# Mutating a nanobody against flagellar protein FliT

Target, FliT from Betaproteobacteria (possibly a single domain): MNSFEIITIYEAILATTGQMLKAVQSADWENLIVLERECGRLTKILIINDESKMLSGELRQRKVEIIRQILADDAEIRTLTQPWMVQLQNILSNTVTNVGYFRHRTRQ

Starting nanobody (both chains numbered sequentially): EVQLVESGGGLVQAGESLRLSCAASGSISSALLVGWYRQPPGKQREGVAAISSLGSTKYAESVKGRFAISKANAKNTVYLQMNSLRPEDTAVYYCKVLEDLVSYWGQGTQVTVSS

Predicted structure:
């Protein structure tokens, strides 16, 4: 995987976290689940392709800025979903088995 | 396995437009990335444009504002609209589809831009 592809994947992840934030803000939980899955697929590609191969100069700076923005989106998503995830877990534990997916989300 | 066939290349004058097509033998709706790459004469293959499964796009700086990538999932086809072509855009253009762990390449289509 070359530097163009690595940066493209980082930019796609950032676009996805931006869409996740909008989904949370509009209470579109079904879309949030789809977006989180796509985010995971993109992240796995970076891990598998050993992104420790160095990006140089301006591309490294671009990567760092993208990561900063992704982390900002993730932090805001977590703030907006914490009360919702707790409320949903209470409903599920009263009617169905609590699922590990929702517990995983609230621990982040 | 997905097979990719590029078409729409040819010889054009500088300033003209071409539209490249990449037909896939299977669904590309779930592909993580679909993109266009080019190999200029005597140079390494370079990225031109990409589109993600959710529609986000990226372009090489040399083609921004002139090229547009799009995807028609119902037709299993990705397009590259190339406007305001320059002699330096002369290359073999390749389509690439990235699924989860596997990427597929087309055989390429020649684009030649004369001054």
């Amino acid at each position: 995987m070359n530097s163009f592809e690595i940066i493209t994947i980082y930019e796609a992840i950032l676009a996805t976290t931006g869409q996740m934030l909008k989904a949370v803000q509009s209470a579109d939980w079904e879309n949030l689940i789809v977006l989180e899955r796509e985010c995971g697929r993109l992240t796995k590609i970076l891990i598998i392709n050993d992104e420790s191969k160095m990006l140089s100069g301006e591309l490294r700076q671009r990567k760092v800025e993208i990561i900063r923005q992704i982390l900002a989106d993730d932090a805001e998503i977590r703030t907006l979903t914490q009360p919702w995830m707790v409320q949903l877990q209470n409903i599920l534990s009263n009617t169905v088995t609590n699922v590990g997916y929702f517990r995983h989300r609230t621990r982040q | 396995e997905v097979q990719l066939v590029e078409s729409g290349g040819g010889l054009v004058q500088a300033g003209e437009s071409l539209r490249l097509s990449c037909a896939a033998s299977g669904s590309i709706s779930s592909a993580l990335l679909v993109g266009w790459y080019r190999q200029p004469p005597g140079k390494q293959r370079e990225g031109v444009a990409a589109i993600s499964s959710l529609g986000s796009t990226k372009y090489a700086e040399s083609v921004k504002g002139r090229f547009a990538i799009s995807k028609a999932n119902a037709k299993n086809t990705v397009y590259l609209q190339m406007n305001s072509l320059r002699p330096e855009d002369t290359a073999v253009y390749y389509c690439k589809v990235l699924e989860d762990l596997v990427s597929y390449w087309g055989q390429g289509t020649q684009v030649t831009v004369s001054s």

All structures and binding outcomes here are computed predictions, and none comes from an assay.

1. The first round tried K58R/L98F/D100A. Binder Lys58 lay against target Phe4, Ile7 and Thr8 and formed a salt bridge with Glu11. Leu98 grazed target Ile9, and Asp100 paired with target Arg41. The variant was predicted to bind far more weakly than the starting design, which remained the incumbent (the best so far). No reliable pose emerged, so the damage could not be traced to one mutation.

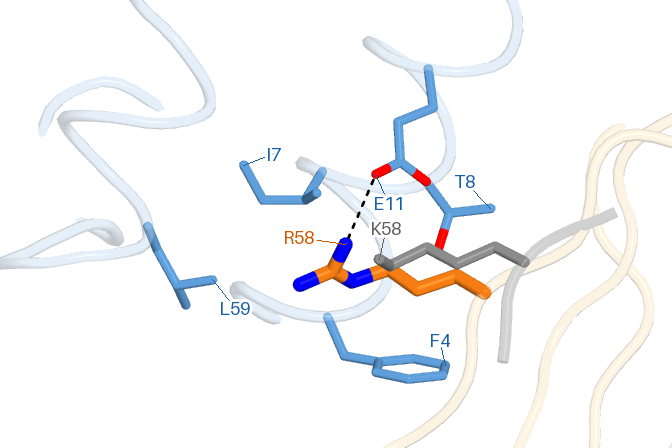
K58R near target Phe4, Ile7, Thr8 and Glu11, with the old side chain gray, the new one orange and target residues blue. Dashes in these pictures mark polar contacts in a single prediction; the discussion ignores those that don't recur across predictions.

2. L32R/L33F altered CDR1, where Leu32 rested on target Arg41, Leu42 and Ile45, and Leu33 on target Thr8 and Ile9. The variant lost much of its predicted affinity and could not be placed with confidence. Arginine may have been repelled by target Arg41, or phenylalanine may have been too bulky.

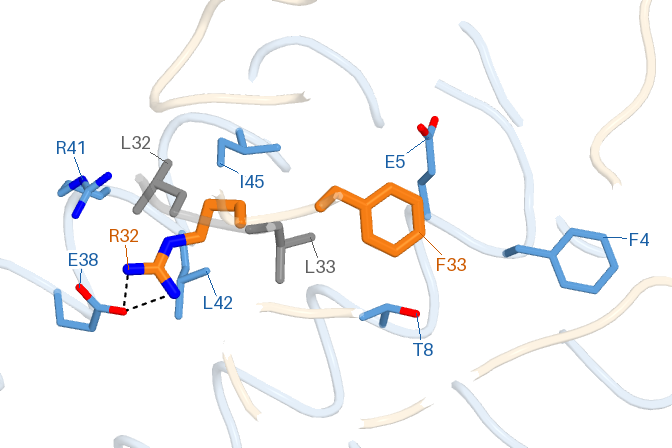
L32R/L33F near target Thr8, Arg41, Leu42 and Ile45.

3. S30K/L32F/S56D replaced the same Leu32, along with Ser30, whose backbone hydrogen-bonded to target Arg41, and Ser56, which brushed target Ala12 and Ala15. Predicted binding was far worse than the incumbent's, with no dependable pose. Possible causes included crowding at position 32 and like charges near target Arg41 and Glu11.

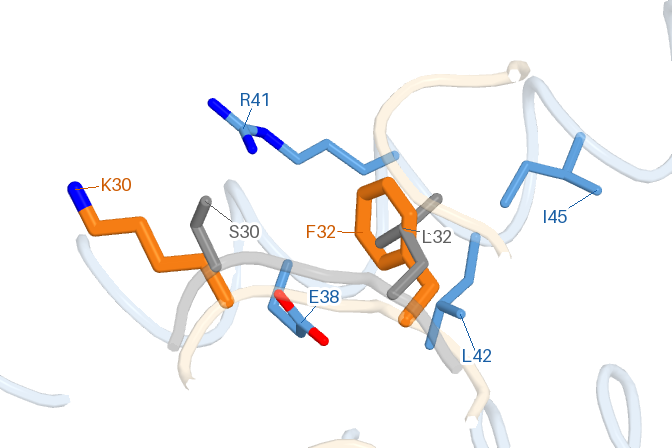
L32F and S30K near target Arg41, Leu42 and Ile45.

4. In S53N/Y59R/E99K, the outgoing Ser53 had hydrogen-bonded to target Glu38, Tyr59 had skimmed target Phe4, and Glu99 had no steady partner. The computation suggested much poorer binding. The pose was too uncertain for contacts to explain why.

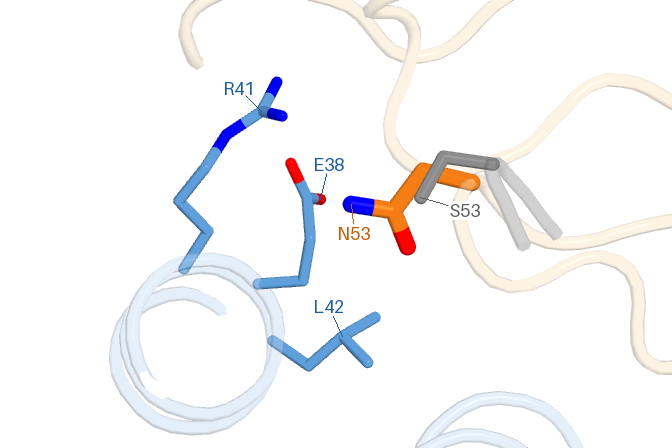
S53N overlaid on the earlier design's pose, near target Glu38, Arg41 and Leu42.

5. K58Y/E99V/D100E changed the residues paired with target Glu11 and Arg41, plus the unengaged Glu99. These mutations severely compromised predicted affinity and left no trustworthy pose. Tyrosine cannot supply lysine's positive charge, which may have contributed.

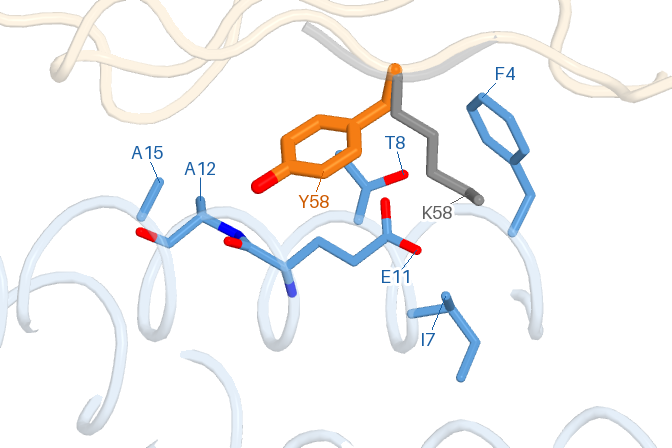
K58Y overlaid on the earlier design's pose, near target Phe4, Ile7, Thr8 and Glu11.

6. S56I/L98W/D100Y enlarged the lightly engaged Ser56 and Leu98 and replaced the aspartate facing target Arg41. Built from the still unchanged incumbent, this variant was predicted to be by far the weaker binder. No convincing pose was found, though adjacent aromatic rings in CDR3 might have been hard to accommodate.

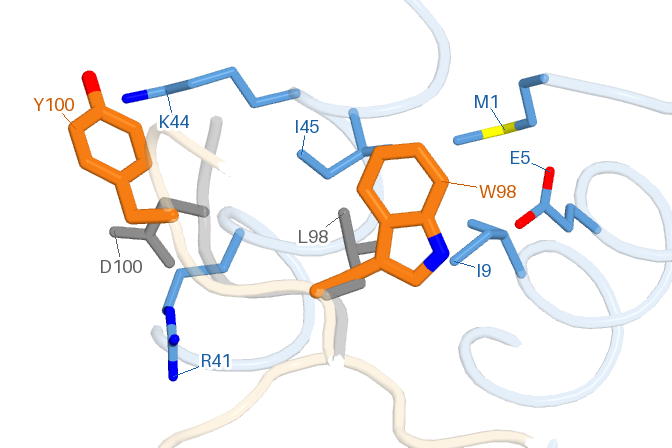
D100Y and L98W overlaid on the earlier design's pose, near target Ile9, Arg41 and Ile45.

7. L32I/Y59L exchanged the leucine on target Arg41, Leu42 and Ile45 for its isomer and shrank the tyrosine at the edge of target Phe4. The variant gained predicted affinity and became the incumbent. Both new residues kept the old partners, so the contacts did not explain the gain.

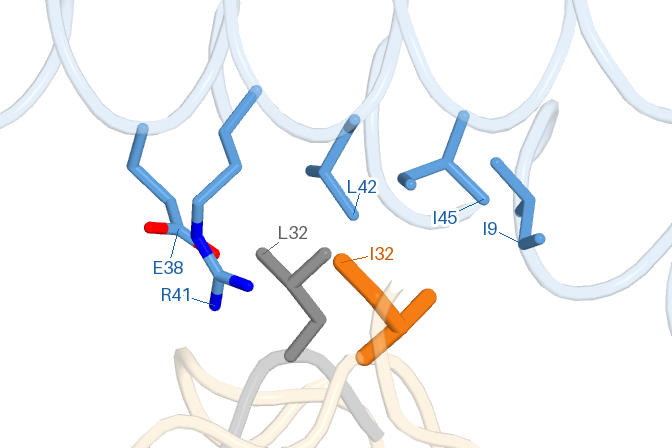
L32I near target Ile9, Arg41, Leu42 and Ile45.

8. Next came S52A/S56V/L101N. In the incumbent, Ser52 grazed target Ala12, Ser56 sat against it, and Leu101 lay on target Ile48. Modelled binding was better, and all three mutations were carried forward. Ala52 lightly touched target Thr8 and Ala12, Val56 covered Glu11 and Ala12, and Asn101 met Ile45 and Ile48. Binder Leu54 shifted from target Glu38 toward Ala15 and Gln19, while Leu33 lost target Ile9. Nonpolar side chains probably suited the alanine-rich helix face, but no mutation was tested alone.

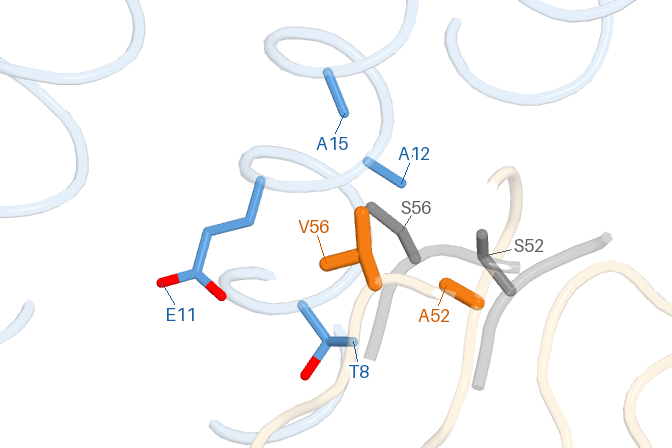
S56V and S52A near target Thr8, Glu11, Ala12 and Ala15.

9. S53R/L98M replaced Ser53, which hydrogen-bonded to target Glu38 and touched Leu42, and Leu98, now just reaching target Met1. Predicted binding was about the same, so the incumbent stayed. Arg53 formed a salt bridge with target Glu38 but came close to Arg41, and attraction and repulsion may have cancelled. Met98 settled against target Met1 and Glu5, while Ile32 and Leu54 gave up some packing.

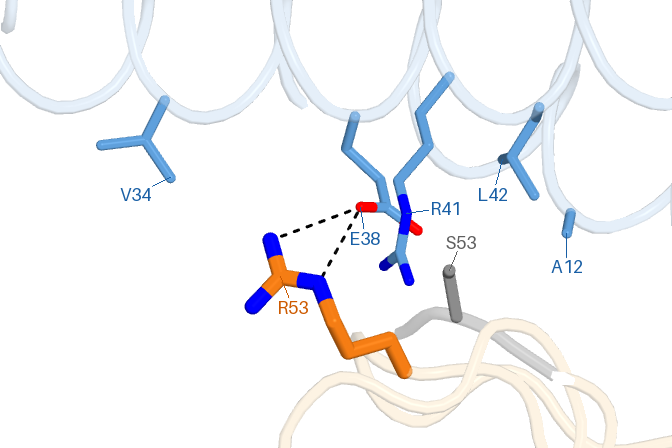
S53R near target Glu38, Arg41 and Leu42.

10. L33H/A50L changed Leu33, then on target Glu5 and Thr8, and Ala50, on target Phe4. The pair lowered predicted affinity and was discarded. His33 kept only target Glu5, while Leu50 spread over Phe4, Glu5 and Thr8. Binder Lys58 lost target Ile7, and the Asp100 bridge to target Arg41 disappeared. Extra bulk at position 50 or polarity at 33 may have unsettled the fit.

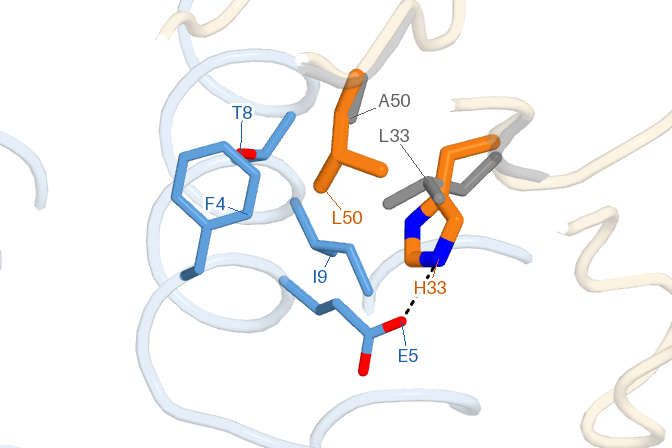
L33H/A50L near target Phe4, Glu5, Thr8 and Ile9.

11. S30A/V56W altered the serine whose backbone bound target Arg41 and the valine on target Glu11 and Ala12. The variant was predicted to be neither stronger nor weaker than the incumbent and was not kept. Ala30 retained the hydrogen bond, which needs no particular side chain. Trp56 additionally reached target Ala15, but binder Leu54 lost Ala15 and Thr16, so the larger ring seemingly redistributed the packing.

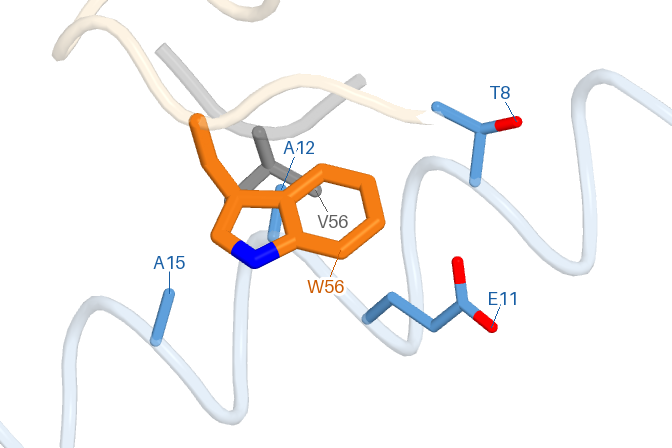
V56W near target Glu11, Ala12 and Ala15.

12. L54H/K58Y tested CDR2, where Leu54 lay on target Ala15, Thr16 and Gln19, and Lys58 on target Phe4, Ile7 and Thr8. Predicted affinity fell sharply, and the incumbent stood. His54 hydrogen-bonded to target Thr16 and touched Glu38 but left Ala15 and Gln19. Tyr58 kept lysine's packing partners. Its shared presence in round 5 made it a suspect, perhaps for lacking a charge near target Glu11, although histidine could also have been responsible.

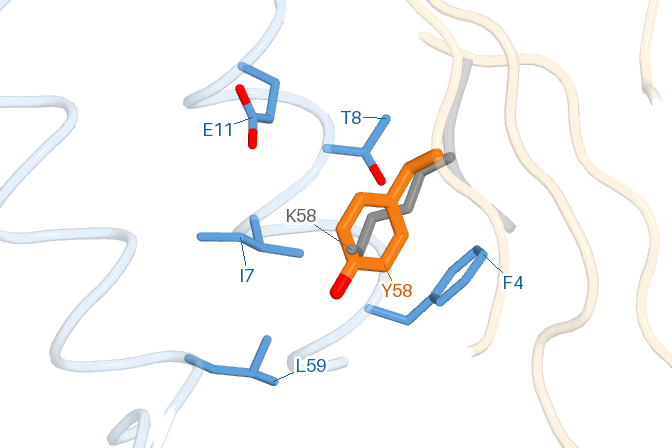
K58Y near target Phe4, Ile7, Thr8 and Glu11.

13. L54Q/D100N put amides in place of that same leucine and of the aspartate paired with target Arg41. Computed binding was on par with the incumbent's, and neither was adopted. Gln54 still rested on target Ala15 and Thr16, while Asn100 only brushed Arg41 and Ile45. The salt bridge thus appeared dispensable, making its loss a doubtful explanation for earlier declines.

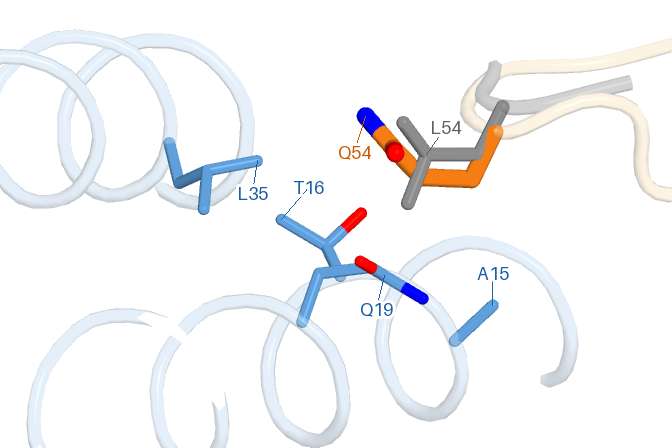
L54Q near target Ala15, Thr16 and Gln19.

14. S30Q/L59M varied Ser30, with its backbone bond to target Arg41, and binder Leu59, at the fringe of target Phe4. The model suggested unchanged binding, leaving the incumbent in place. Both contacts persisted, and binder Leu54 picked up target Leu35. Neither mutated side chain seemed to carry much of the interface.

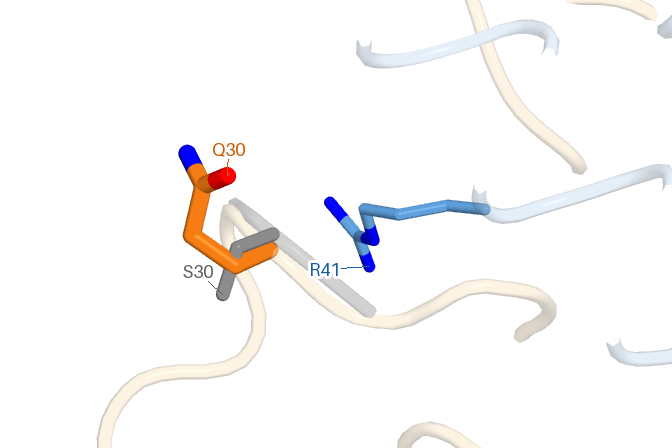
S30Q near target Arg41.

15. A31G/A50P replaced Ala31, which skimmed target Arg41, and Ala50, which sat on target Phe4. The mutations greatly reduced predicted affinity and were dropped. Gly31 kept the faint contact, Pro50 added target Thr8, and Asp100 lost its salt bridge. The backbone offered a likelier explanation than these contacts, since glycine loosens a chain and proline restricts it and removes an amide hydrogen.

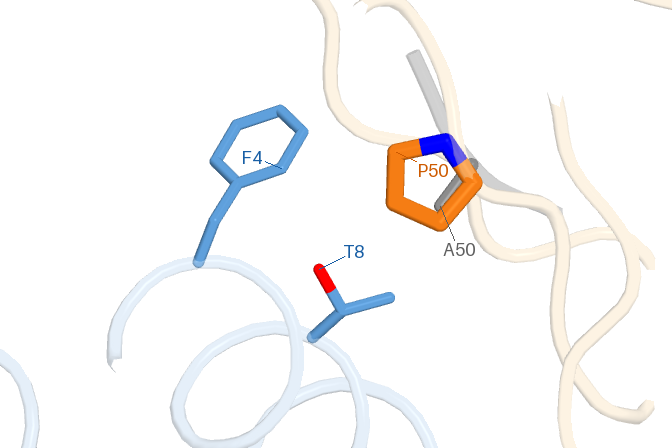
A50P near target Phe4 and Thr8.

16. K58R/L59Y lengthened the residue on target Phe4, Ile7 and Thr8, which no longer paired with Glu11, and restored tyrosine at the edge of Phe4. The variant was the stronger binder in the prediction and became the incumbent. Arg58 kept the packing and formed a salt bridge with target Glu11, while Tyr59 remained marginal. Arginine's reach was a plausible cause, though it was not isolated. The decline in round 1 may therefore have reflected its companion mutations or the earlier background.

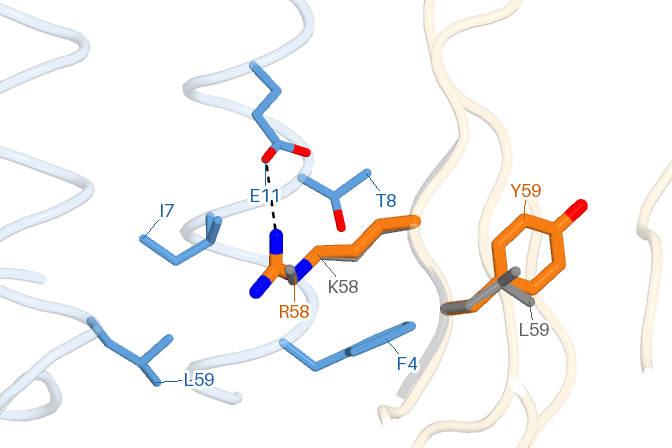
K58R/L59Y near target Phe4, Ile7, Thr8 and Glu11.

17. S30Q/A31V revisited the residues beside target Arg41, Ser30 bonding through its backbone and Ala31 making slight contact. Predicted affinity held steady, and the incumbent was retained. Gln30 and Val31 reproduced those interactions, suggesting room for different side chains here.

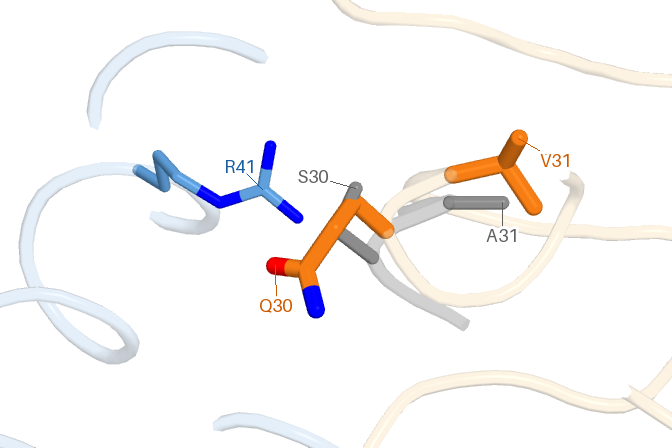
S30Q/A31V near target Arg41.

18. I32L/Y59M changed Ile32, now on target Ile9, Arg41, Leu42 and Ile45, and the peripheral Tyr59. Modelled binding matched that of the incumbent, which stayed. Leu32 lost target Ile9, but binder Leu33 took it up, and Met59 merely grazed target Phe4. Either isomer apparently fitted, cautioning against crediting isoleucine alone for round 7.

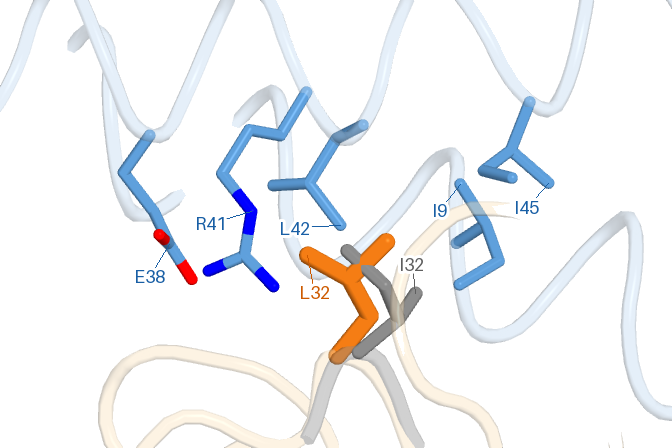
I32L near target Ile9, Arg41, Leu42 and Ile45.

19. Y59E/N101S replaced the tyrosine bordering target Phe4 and the asparagine on target Ile48. Binding was again expected to be about the same, and the variant was set aside. Glu59 stayed marginal, while Ser101 left target Ile48 and only brushed Ile45. Both positions probably contributed little.

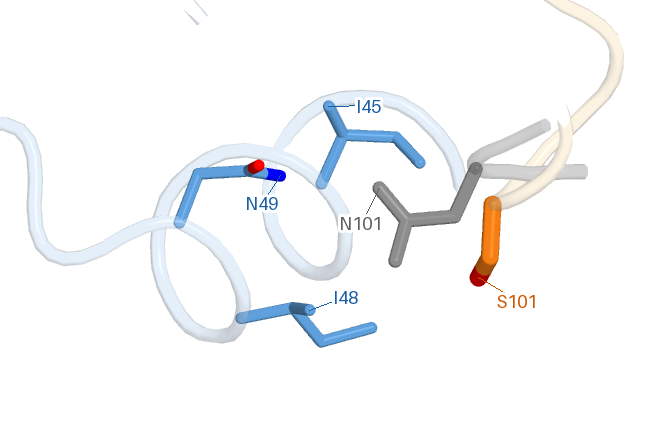
N101S near target Ile45, Ile48 and Asn49.

The best design came from round 16 and differed from the start by L32I/S52A/S56V/K58R/L101N. It was predicted to bind far better than the start, with moderate confidence in its interface.

Final design: EVQLVESGGGLVQAGESLRLSCAASGSISSAILVGWYRQPPGKQREGVAAIASLGVTRYAESVKGRFAISKANAKNTVYLQMNSLRPEDTAVYYCKVLEDNVSYWGQGTQVTVSS

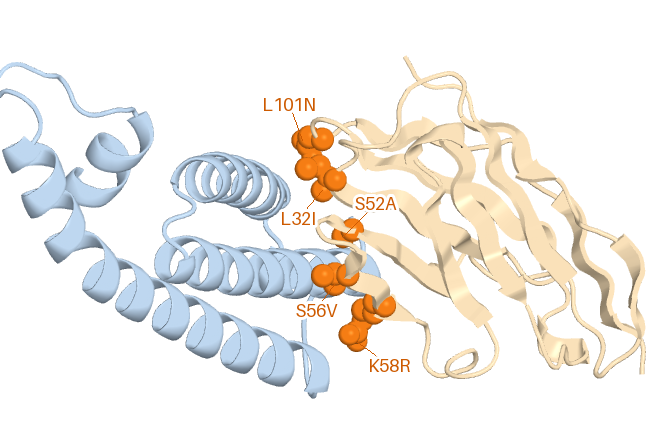
The final complex, with the target pale blue, the binder pale orange and side chains that differ from the start as orange spheres.

Against FliT, the predictions favored aliphatic residues in CDR1: isoleucine or leucine at binder position 32, on target Arg41, Leu42 and Ile45, and leucine at 33, on Glu5 and Thr8. In CDR2 they favored alanine at 50 and 52, leucine or glutamine at 54, a nonpolar residue such as valine at 56, and arginine at 58, packing along target Phe4, Ile7 and Thr8 to pair with Glu11. Binder Ser53 hydrogen-bonded to target Glu38, while Tyr37 and Lys96, never varied, engaged target Glu5. Binder positions 30, 59 and 101 accepted several side chains. The choices to avoid, all seen only in combination, were arginine or phenylalanine at 32, rings at 33, leucine or proline at 50, and tyrosine at 58.